# Reshaping a minibinder against an FHA domain

The binder covers a patch where the target's strands meet its loops, a surface of hydrophobic side chains with polar and charged groups alongside. The target is an FHA domain-containing protein from Micromonosporaceae, and the binder is a helical miniprotein of 71 residues.

Target sequence: MPEPRPAPPAEEGPATGVTVSADRTYYEIVRAAGGPDAGALVFPDFCPERQFPLRGSQVLVGRRSRSRGIHPDIDLTGPPEDPGISHAHALFLPQADGWAVVDLGSANGTYVNDPAKPIPVRAPIAVKPGDRIFAGAWTVITVT

Starting binder: NSIPEQYFPIFLRTLKMENGGIDGKKVLKSLSEKELKKKLKKMKKESGMSNKDFKAFLAYSLKQLKKAKQQ

A model of the two together, with the target as the first chain:
């Protein structure tokens, strides 16, 4: 009987970064909800956790596109590639007391803490350490 | 930050993405008031922004357009 993984402790103060990982629980939710193409979604064999700072005026999450001039700060082009991540998927913006995440019109949505209910497009949604942002087929961005 | 200050950077980023990566302030400078209003109304609908917040955002954005055209 697998034991649940403990949640990371809440950090004091505003968010300073994120970790990006592949999450099997989210992947299985996506597969269960997907239509006939869901069987083609493959959870990656190797996806080490990556850490990115939240600093500056904007932090872009997405996949590179040279022809469209898109160069994400949190570059999820791969390997492994998450086919559900858009080139300009989501944006982190500073607020007076932390950060907000914004869905920039992604193809598959952006989900804060609830993998079933996407956030509204182009609305700033405040995030805090411990929040989990689901995107694509298996990507989880955890606020630290 | 005020509501317009939270939404305006999102709008500029949207302009950049819609226009092949061209800086959002440059794209803004090229818009007529009519074009700006059309784009802001689309953003209001998408984001769920209230009428009150939209009035403030529209006023702020028109001021920013005027500034951009003066540069």
């Amino acid at each position: 009987m697998p034991e649940p993984r403990p949640a990371p402790p809440a950090e004091e103060g505003p968010a300073t970064g994120v970790t990006v990982s592949a999450d099997r629980t989210y992947y299985e939710i996506v597969r269960a909800a997907g239509g006939p193409d869901a069987g083609a979604l493959v959870f990656p064999d190797f996806c080490p956790e990556r850490q990115f700072p939240l600093r500056g005026s904007q932090v872009l999450v997405g996949r590179r596109s040279r022809s469209r001039g898109i160069h994400p700060d949190i570059d999820l082009t791969g390997p492994p590639e998450d086919p559900g991540i858009s080139h300009a998927h989501a944006l982190f913006l500073p607020q007076a007391d932390g950060w907000a995440v914004v869905d920039l019109g992604s193809a598959n949505g952006t989900y804060v803490n609830d993998p079933a209910k996407p956030i509204p497009v182009r609305a700033p949604i405040a995030v805090k350490p411990g929040d989990r942002i689901f995107a694509g087929a298996w990507t989880v961005i955890t606020v630290t | 930050n005020s509501i317009p200050e939270q939404y305006f950077p999102i709008f500029l980023r949207t302009l950049k993405m819609e226009n092949g990566g061209i800086d959002g302030k440059k794209v803004l400078k090229s818009l007529s008031e009519k074009e700006l209003k059309k784009k802001l109304k689309k953003m209001k609908k998408e984001s769920g922004m209230s009428n009150k917040d939209f009035k403030a955002f529209l006023a702020y954005s028109l001021k920013q357009l005027k500034k951009a055209k003066q540069q």

All structures and binding outcomes here are computed, not measured in a laboratory.

At the start, the binder's first helix lies across target strand residues Leu91, Leu93 and Val102 and the neighboring loops. Its third helix meets the target loop around Arg122. Each trial makes one swap in the running best, initially the starting design.

## Trial 1: I10T

The predicted consequence of I10T is weaker binding. Binder Ile10, in the first helix, rests against target Leu93, Val102, Arg122 and Pro124. The smaller, more polar threonine keeps only Val102 and Arg122. Contacts shift elsewhere too, and the backbone hydrogen bond from binder Ser47 to target Val121 disappears. Threonine probably fills this hydrophobic site too poorly.

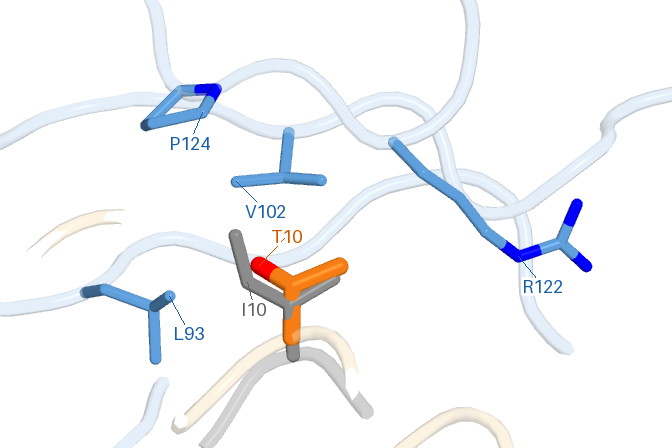
I10T beside target Leu93, Val102, Arg122 and Pro124, with the old side chain gray, the new one orange and target residues blue. Dashes in these pictures mark polar contacts in a single prediction; the text follows the consensus of the predictions, so the two can differ.

## Trial 2: M17F

Modeling suggests that M17F greatly loosens binding relative to the running best. Binder Met17, farther along the first helix, lies against target Ile70 and Ala88. With phenylalanine, no reliable placement of the binder emerges. A rigid ring may be too bulky for the space that methionine occupies.

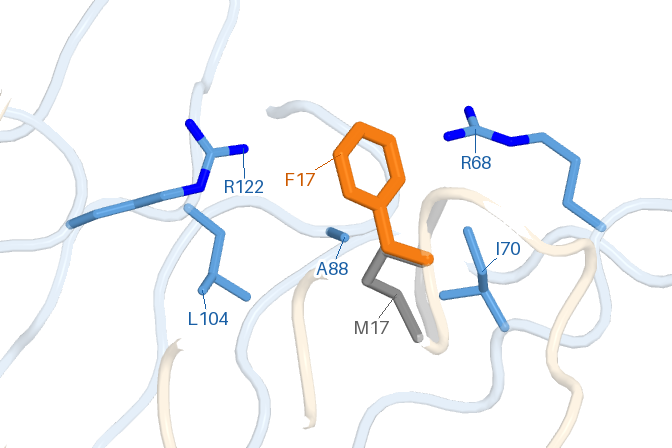
M17F overlaid on the earlier pose, near target Ala88, Ile70 and Leu104.

## Trial 3: I10E

The I10E variant's predicted binding falls far short of the running best. Isoleucine's packing around target Leu93 and Val102 gives way to an uncertain binding position. Burying a carboxylate among hydrophobic groups is costly, and nearby target Arg122 apparently cannot compensate. Like the threonine result, this points to a nonpolar requirement.

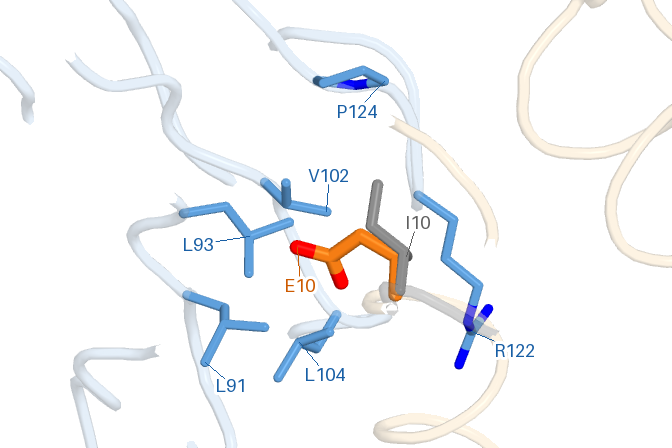
I10E overlaid on the earlier pose, among target Leu93, Val102, Arg122 and Pro124.

## Trial 4: T14E

With T14E, the binder likely ranks below the running best. Binder Thr14, in the first helix, both hydrogen-bonds to target Arg122 and packs against it. Glutamate could in principle form a salt bridge, yet the model cannot place this variant with confidence. A compact polar group may fit better than a long charged one.

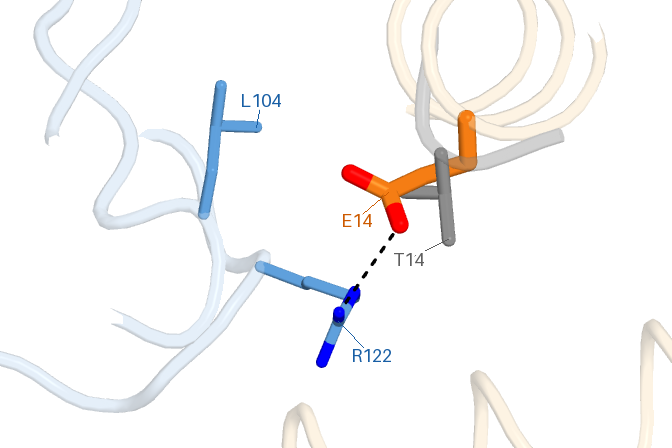
T14E near target Leu104 and Arg122.

## Trial 5: E46A

The expected consequence of E46A is roughly preserved binding. Binder Glu46, in the third helix, forms a salt bridge with target Arg122. Alanine cannot, and instead touches target Ala107 as the binder adopts a different pose. The tie therefore says little about the bridge's value in the original arrangement, and Glu46 stays.

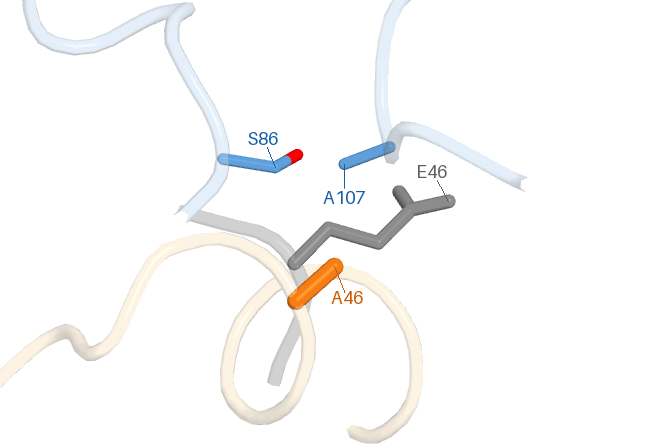
E46A near target Ser86 and Ala107, with the old binder overlaid on the new pose.

## Trial 6: S47W

The model suggests that S47W makes binding much looser. Binder Ser47, in the third helix, sits against target Ala123 and shares a backbone hydrogen bond with target Val121. The tryptophan variant has no dependable pose. Backbone pairing requires a close approach, which so large a side chain plausibly obstructs.

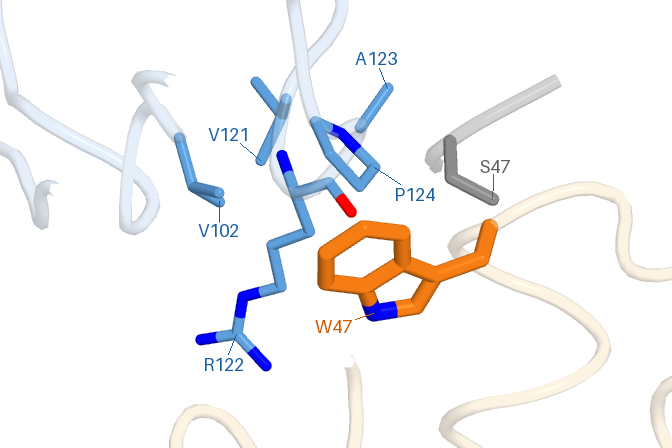
S47W beside target Val121, Arg122, Ala123 and Pro124.

## Trial 7: R13H

The R13H variant's computed binding parallels the running best. Binder Arg13, in the first helix, hydrogen-bonds to target Gln58 and leans on Leu91. Histidine gives up the hydrogen bond but packs against target Leu60 as well as Leu91, while binder Pro9 picks up target Leu93. Added packing may offset the lost bond. The swap is not kept.

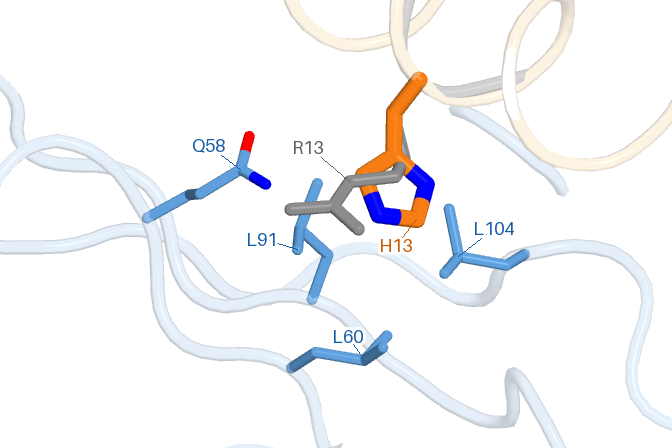
R13H among target Gln58, Leu60, Leu91 and Leu104.

## Trial 8: M43H

With M43H, the binder is predicted to rank far below the running best. Binder Met43, in the third helix, packs against target Arg122, whereas the histidine variant finds no convincing position. Arginine has a hydrocarbon stem beneath its charged tip, which flexible methionine may cover better than a short polar ring.

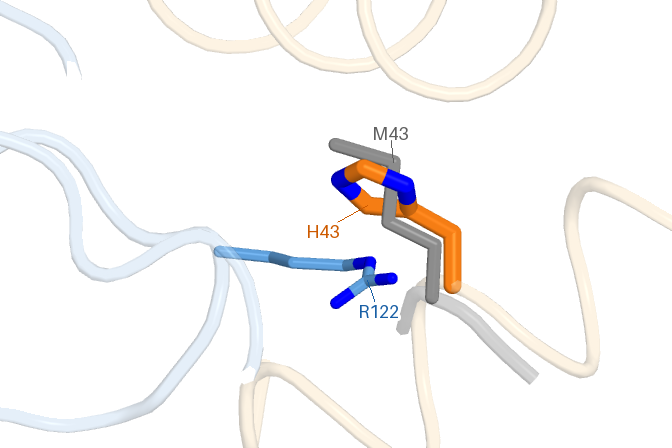
M43H beside target Arg122.

## Trial 9: P9H

The modeled consequence of P9H is essentially unchanged binding. Binder Pro9, in the first helix, only grazes target Gln58, and histidine merely brushes Gln58 and Leu93. Neighboring contacts rearrange, with binder Met17 trading target Ile70 for Leu104. This peripheral position appears to gain nothing from histidine, and proline remains.

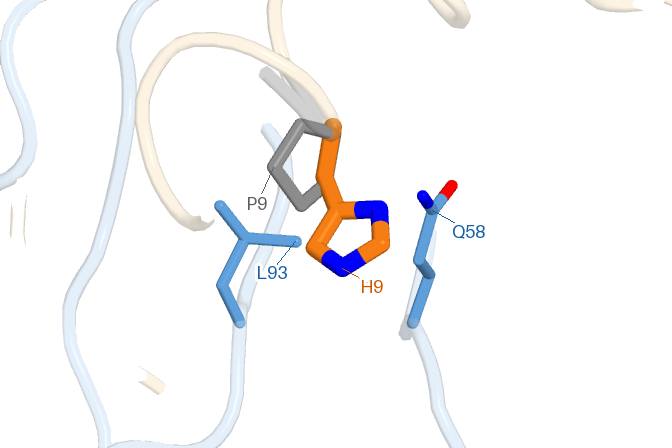
P9H near target Gln58 and Leu93.

## Trial 10: E46D

The modeled complex suggests that D in place of E at position 46 loosens binding. Aspartate retains the charge that binder Glu46 offers target Arg122, but the pose becomes uncertain. Being one carbon shorter, it may struggle to reach the arginine. Charge alone seems insufficient.

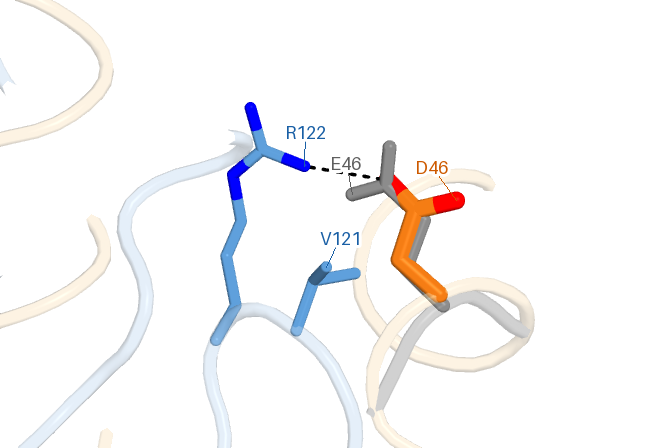
E46D near target Val121 and Arg122.

## Trial 11: R13M

The R13M variant's predicted binding far outperforms the running best. Binder Met13 forfeits arginine's hydrogen bond to target Gln58, keeps Leu91 and adds Leu104. Elsewhere, binder Pro9 settles against target Leu93, and binder Gly21 forms a backbone hydrogen bond with target Arg68.

A flexible nonpolar chain probably suits these leucines better than charged arginine or polar histidine. Histidine also brought the Pro9 contact without improving the outcome, so that contact is unlikely to explain the gain alone. R13M becomes the running best.

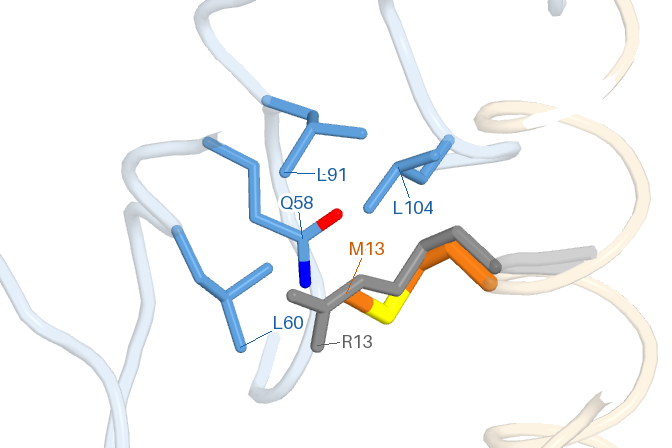
R13M among target Gln58, Leu60, Leu91 and Leu104.

## Trial 12: Y7L

With Y7L, the binder likely ranks far below the running best, which now carries Met13. Binder Tyr7, early in the first helix, packs against target Pro124. Leucine does too, and binder Gln6 even gains a hydrogen bond to target Gln95, so the contacts do not explain the drop. Aromatic rings often stack well on proline, which leucine may imitate poorly.

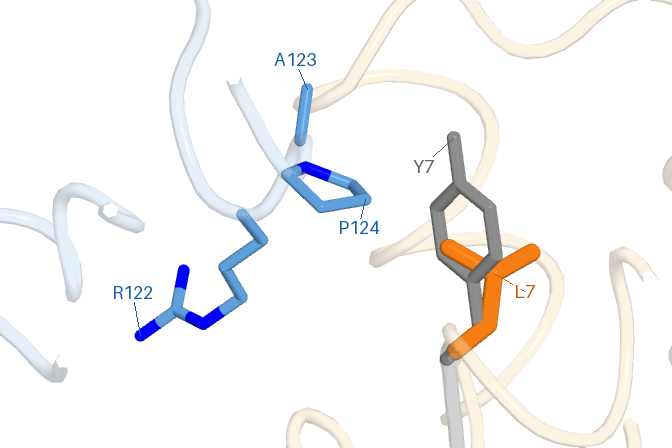
Y7L beside target Arg122, Ala123 and Pro124.

## Trial 13: G20Y

The predicted consequence of G20Y is much weaker binding. Binder Gly20, in the loop after the first helix, skims target Arg68 and Gly69, while tyrosine skims only Gly69. Such faint contacts hardly account for the loss. The loop may need a backbone shape that glycine adopts more easily.

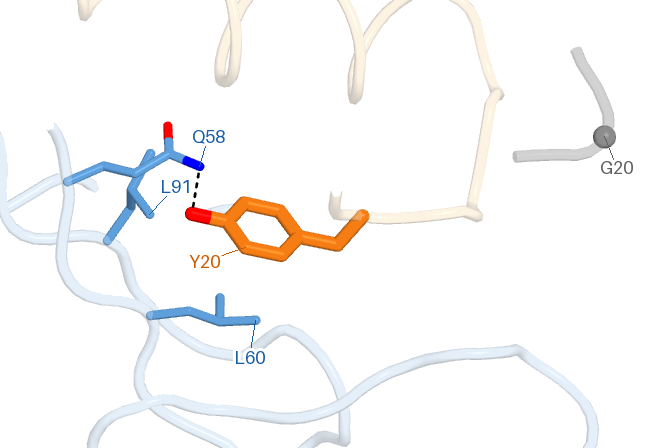
G20Y with target Gln58, Leu60 and Leu91, the old binder overlaid on the new pose.

## Trial 14: E46N

The modeled complex suggests that E46N sharply loosens binding. In the running best, binder Glu46 packs against target Val121 besides bridging to Arg122. Shorter, neutral asparagine scarcely reaches either. Binder Ser47 loses its hold on target Val121 and Ala123, and binder Thr14 stops packing against Arg122. New contacts from binder Gln6 and Tyr7 apparently cannot make up for this.

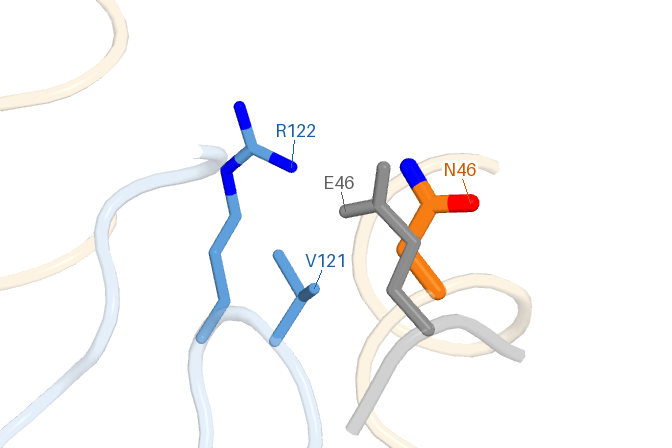
E46N near target Val121 and Arg122.

## Trial 15: E46R

The E46R variant's computed binding trails the running best by a wide margin. Binder Arg46 still packs against target Val121, but puts a positive charge beside Arg122 where the salt bridge was. The hydrogen bonds from binder Thr14 to Arg122 and from binder Ser47 to Val121 both vanish. Repulsion probably unsettles the surrounding interface.

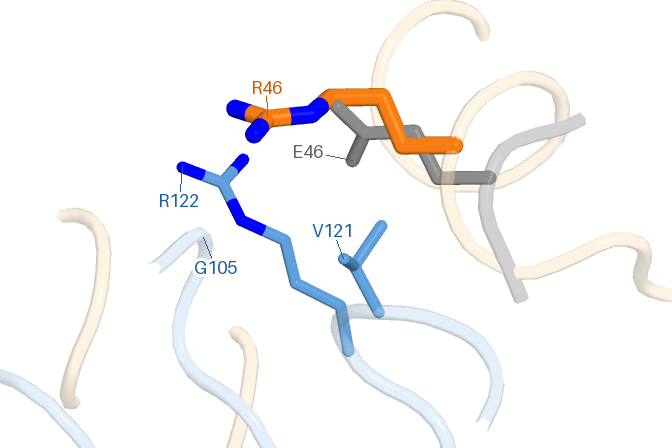
E46R near target Gly105, Val121 and Arg122.

## Trial 16: M17I

With M17I, the binder is expected to rank above the running best. Binder Ile17 keeps methionine's contact with target Ala88 and exchanges Ile70 for Leu104, which binder Met13 also touches. A compact, branched hydrophobic group may fit here more snugly than methionine, without phenylalanine's bulk. The swap joins R13M in the running best.

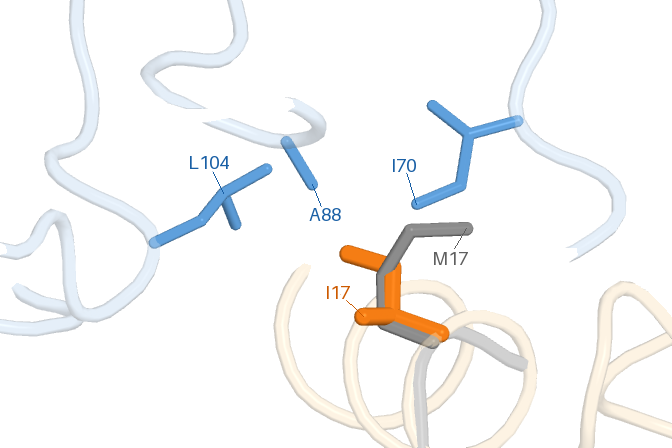
M17I among target Ile70, Ala88 and Leu104.

## Trial 17: L65M

The modeled consequence of L65M is binding much like before. Binder position 65 lies in the fourth helix, and neither leucine nor methionine makes a lasting contact with the target. A conservative swap away from the interface has little to act on, and Leu65 is retained.

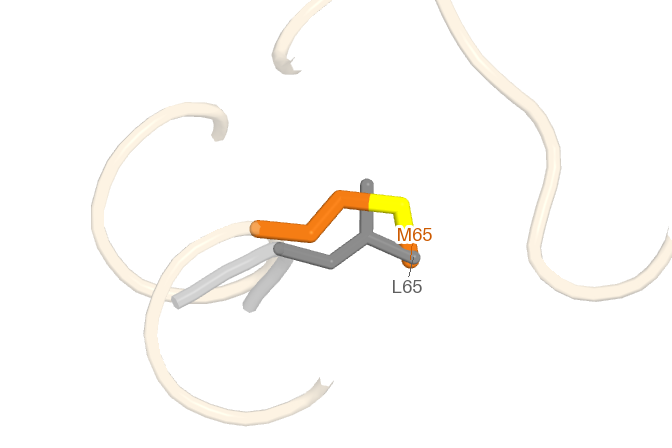
L65M, with no target residue close enough to be drawn.

## Trial 18: Y7W

The modeled complex suggests that Y7W loosens binding relative to the running best. Tryptophan preserves binder Tyr7's contact with target Pro124 and adds Ala123, so lost contacts are not the explanation. Taken with the leucine result, this suggests that tyrosine's particular shape or hydroxyl matters.

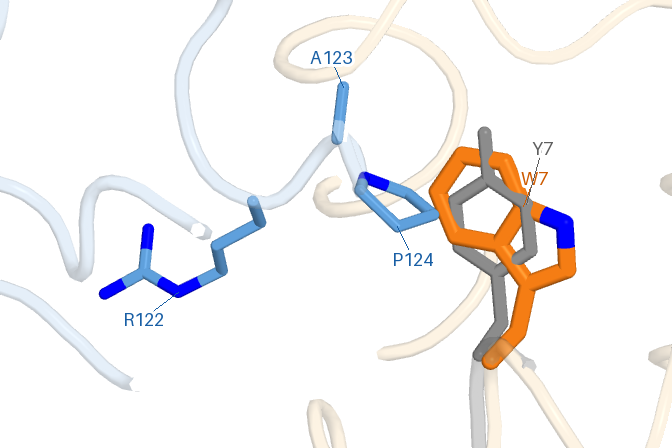
Y7W beside target Arg122, Ala123 and Pro124.

## The resulting design

The best design overall carries R13M and M17I. It is predicted to bind far better than the starting design, and its interface is modeled with confidence.

Final binder: NSIPEQYFPIFLMTLKIENGGIDGKKVLKSLSEKELKKKLKKMKKESGMSNKDFKAFLAYSLKQLKKAKQQ

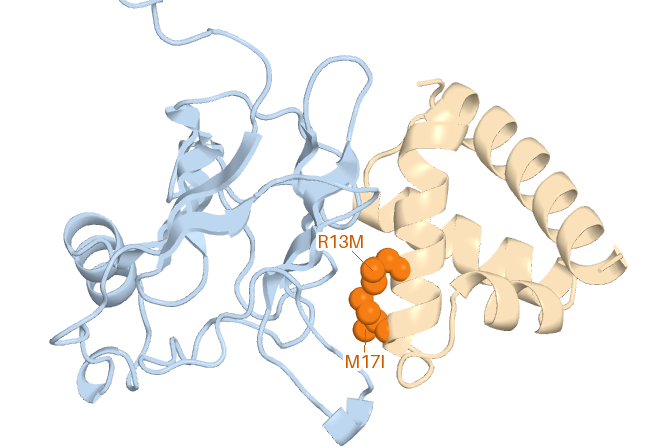
The final complex, with the target pale blue, the binder pale orange and side chains that differ from the start as orange spheres.

## What this target wants from a binder

The predictions favor a nonpolar face on the binder's first helix: Ile10 against target Leu93 and Val102, Met13 against Leu91 and Leu104, and Ile17 against Ala88 and Leu104. They disfavor polar replacements at position 10 and phenylalanine's bulk at 17. Over target Pro124, they prefer binder Tyr7 to either leucine or tryptophan.

Around target Arg122, they favor small, polar Thr14, flexible, nonpolar Met43 and long, acidic Glu46 on the binder. Aspartate, asparagine and arginine at 46 all fare worse, and alanine ties only in a different pose.

Finally, the predictions favor small residues at and near the backbone hydrogen bonds, which join binder Ser47 to target Val121 and binder Gly21 to target Arg68. Large aromatic side chains at binder positions 47 and 20 are best avoided.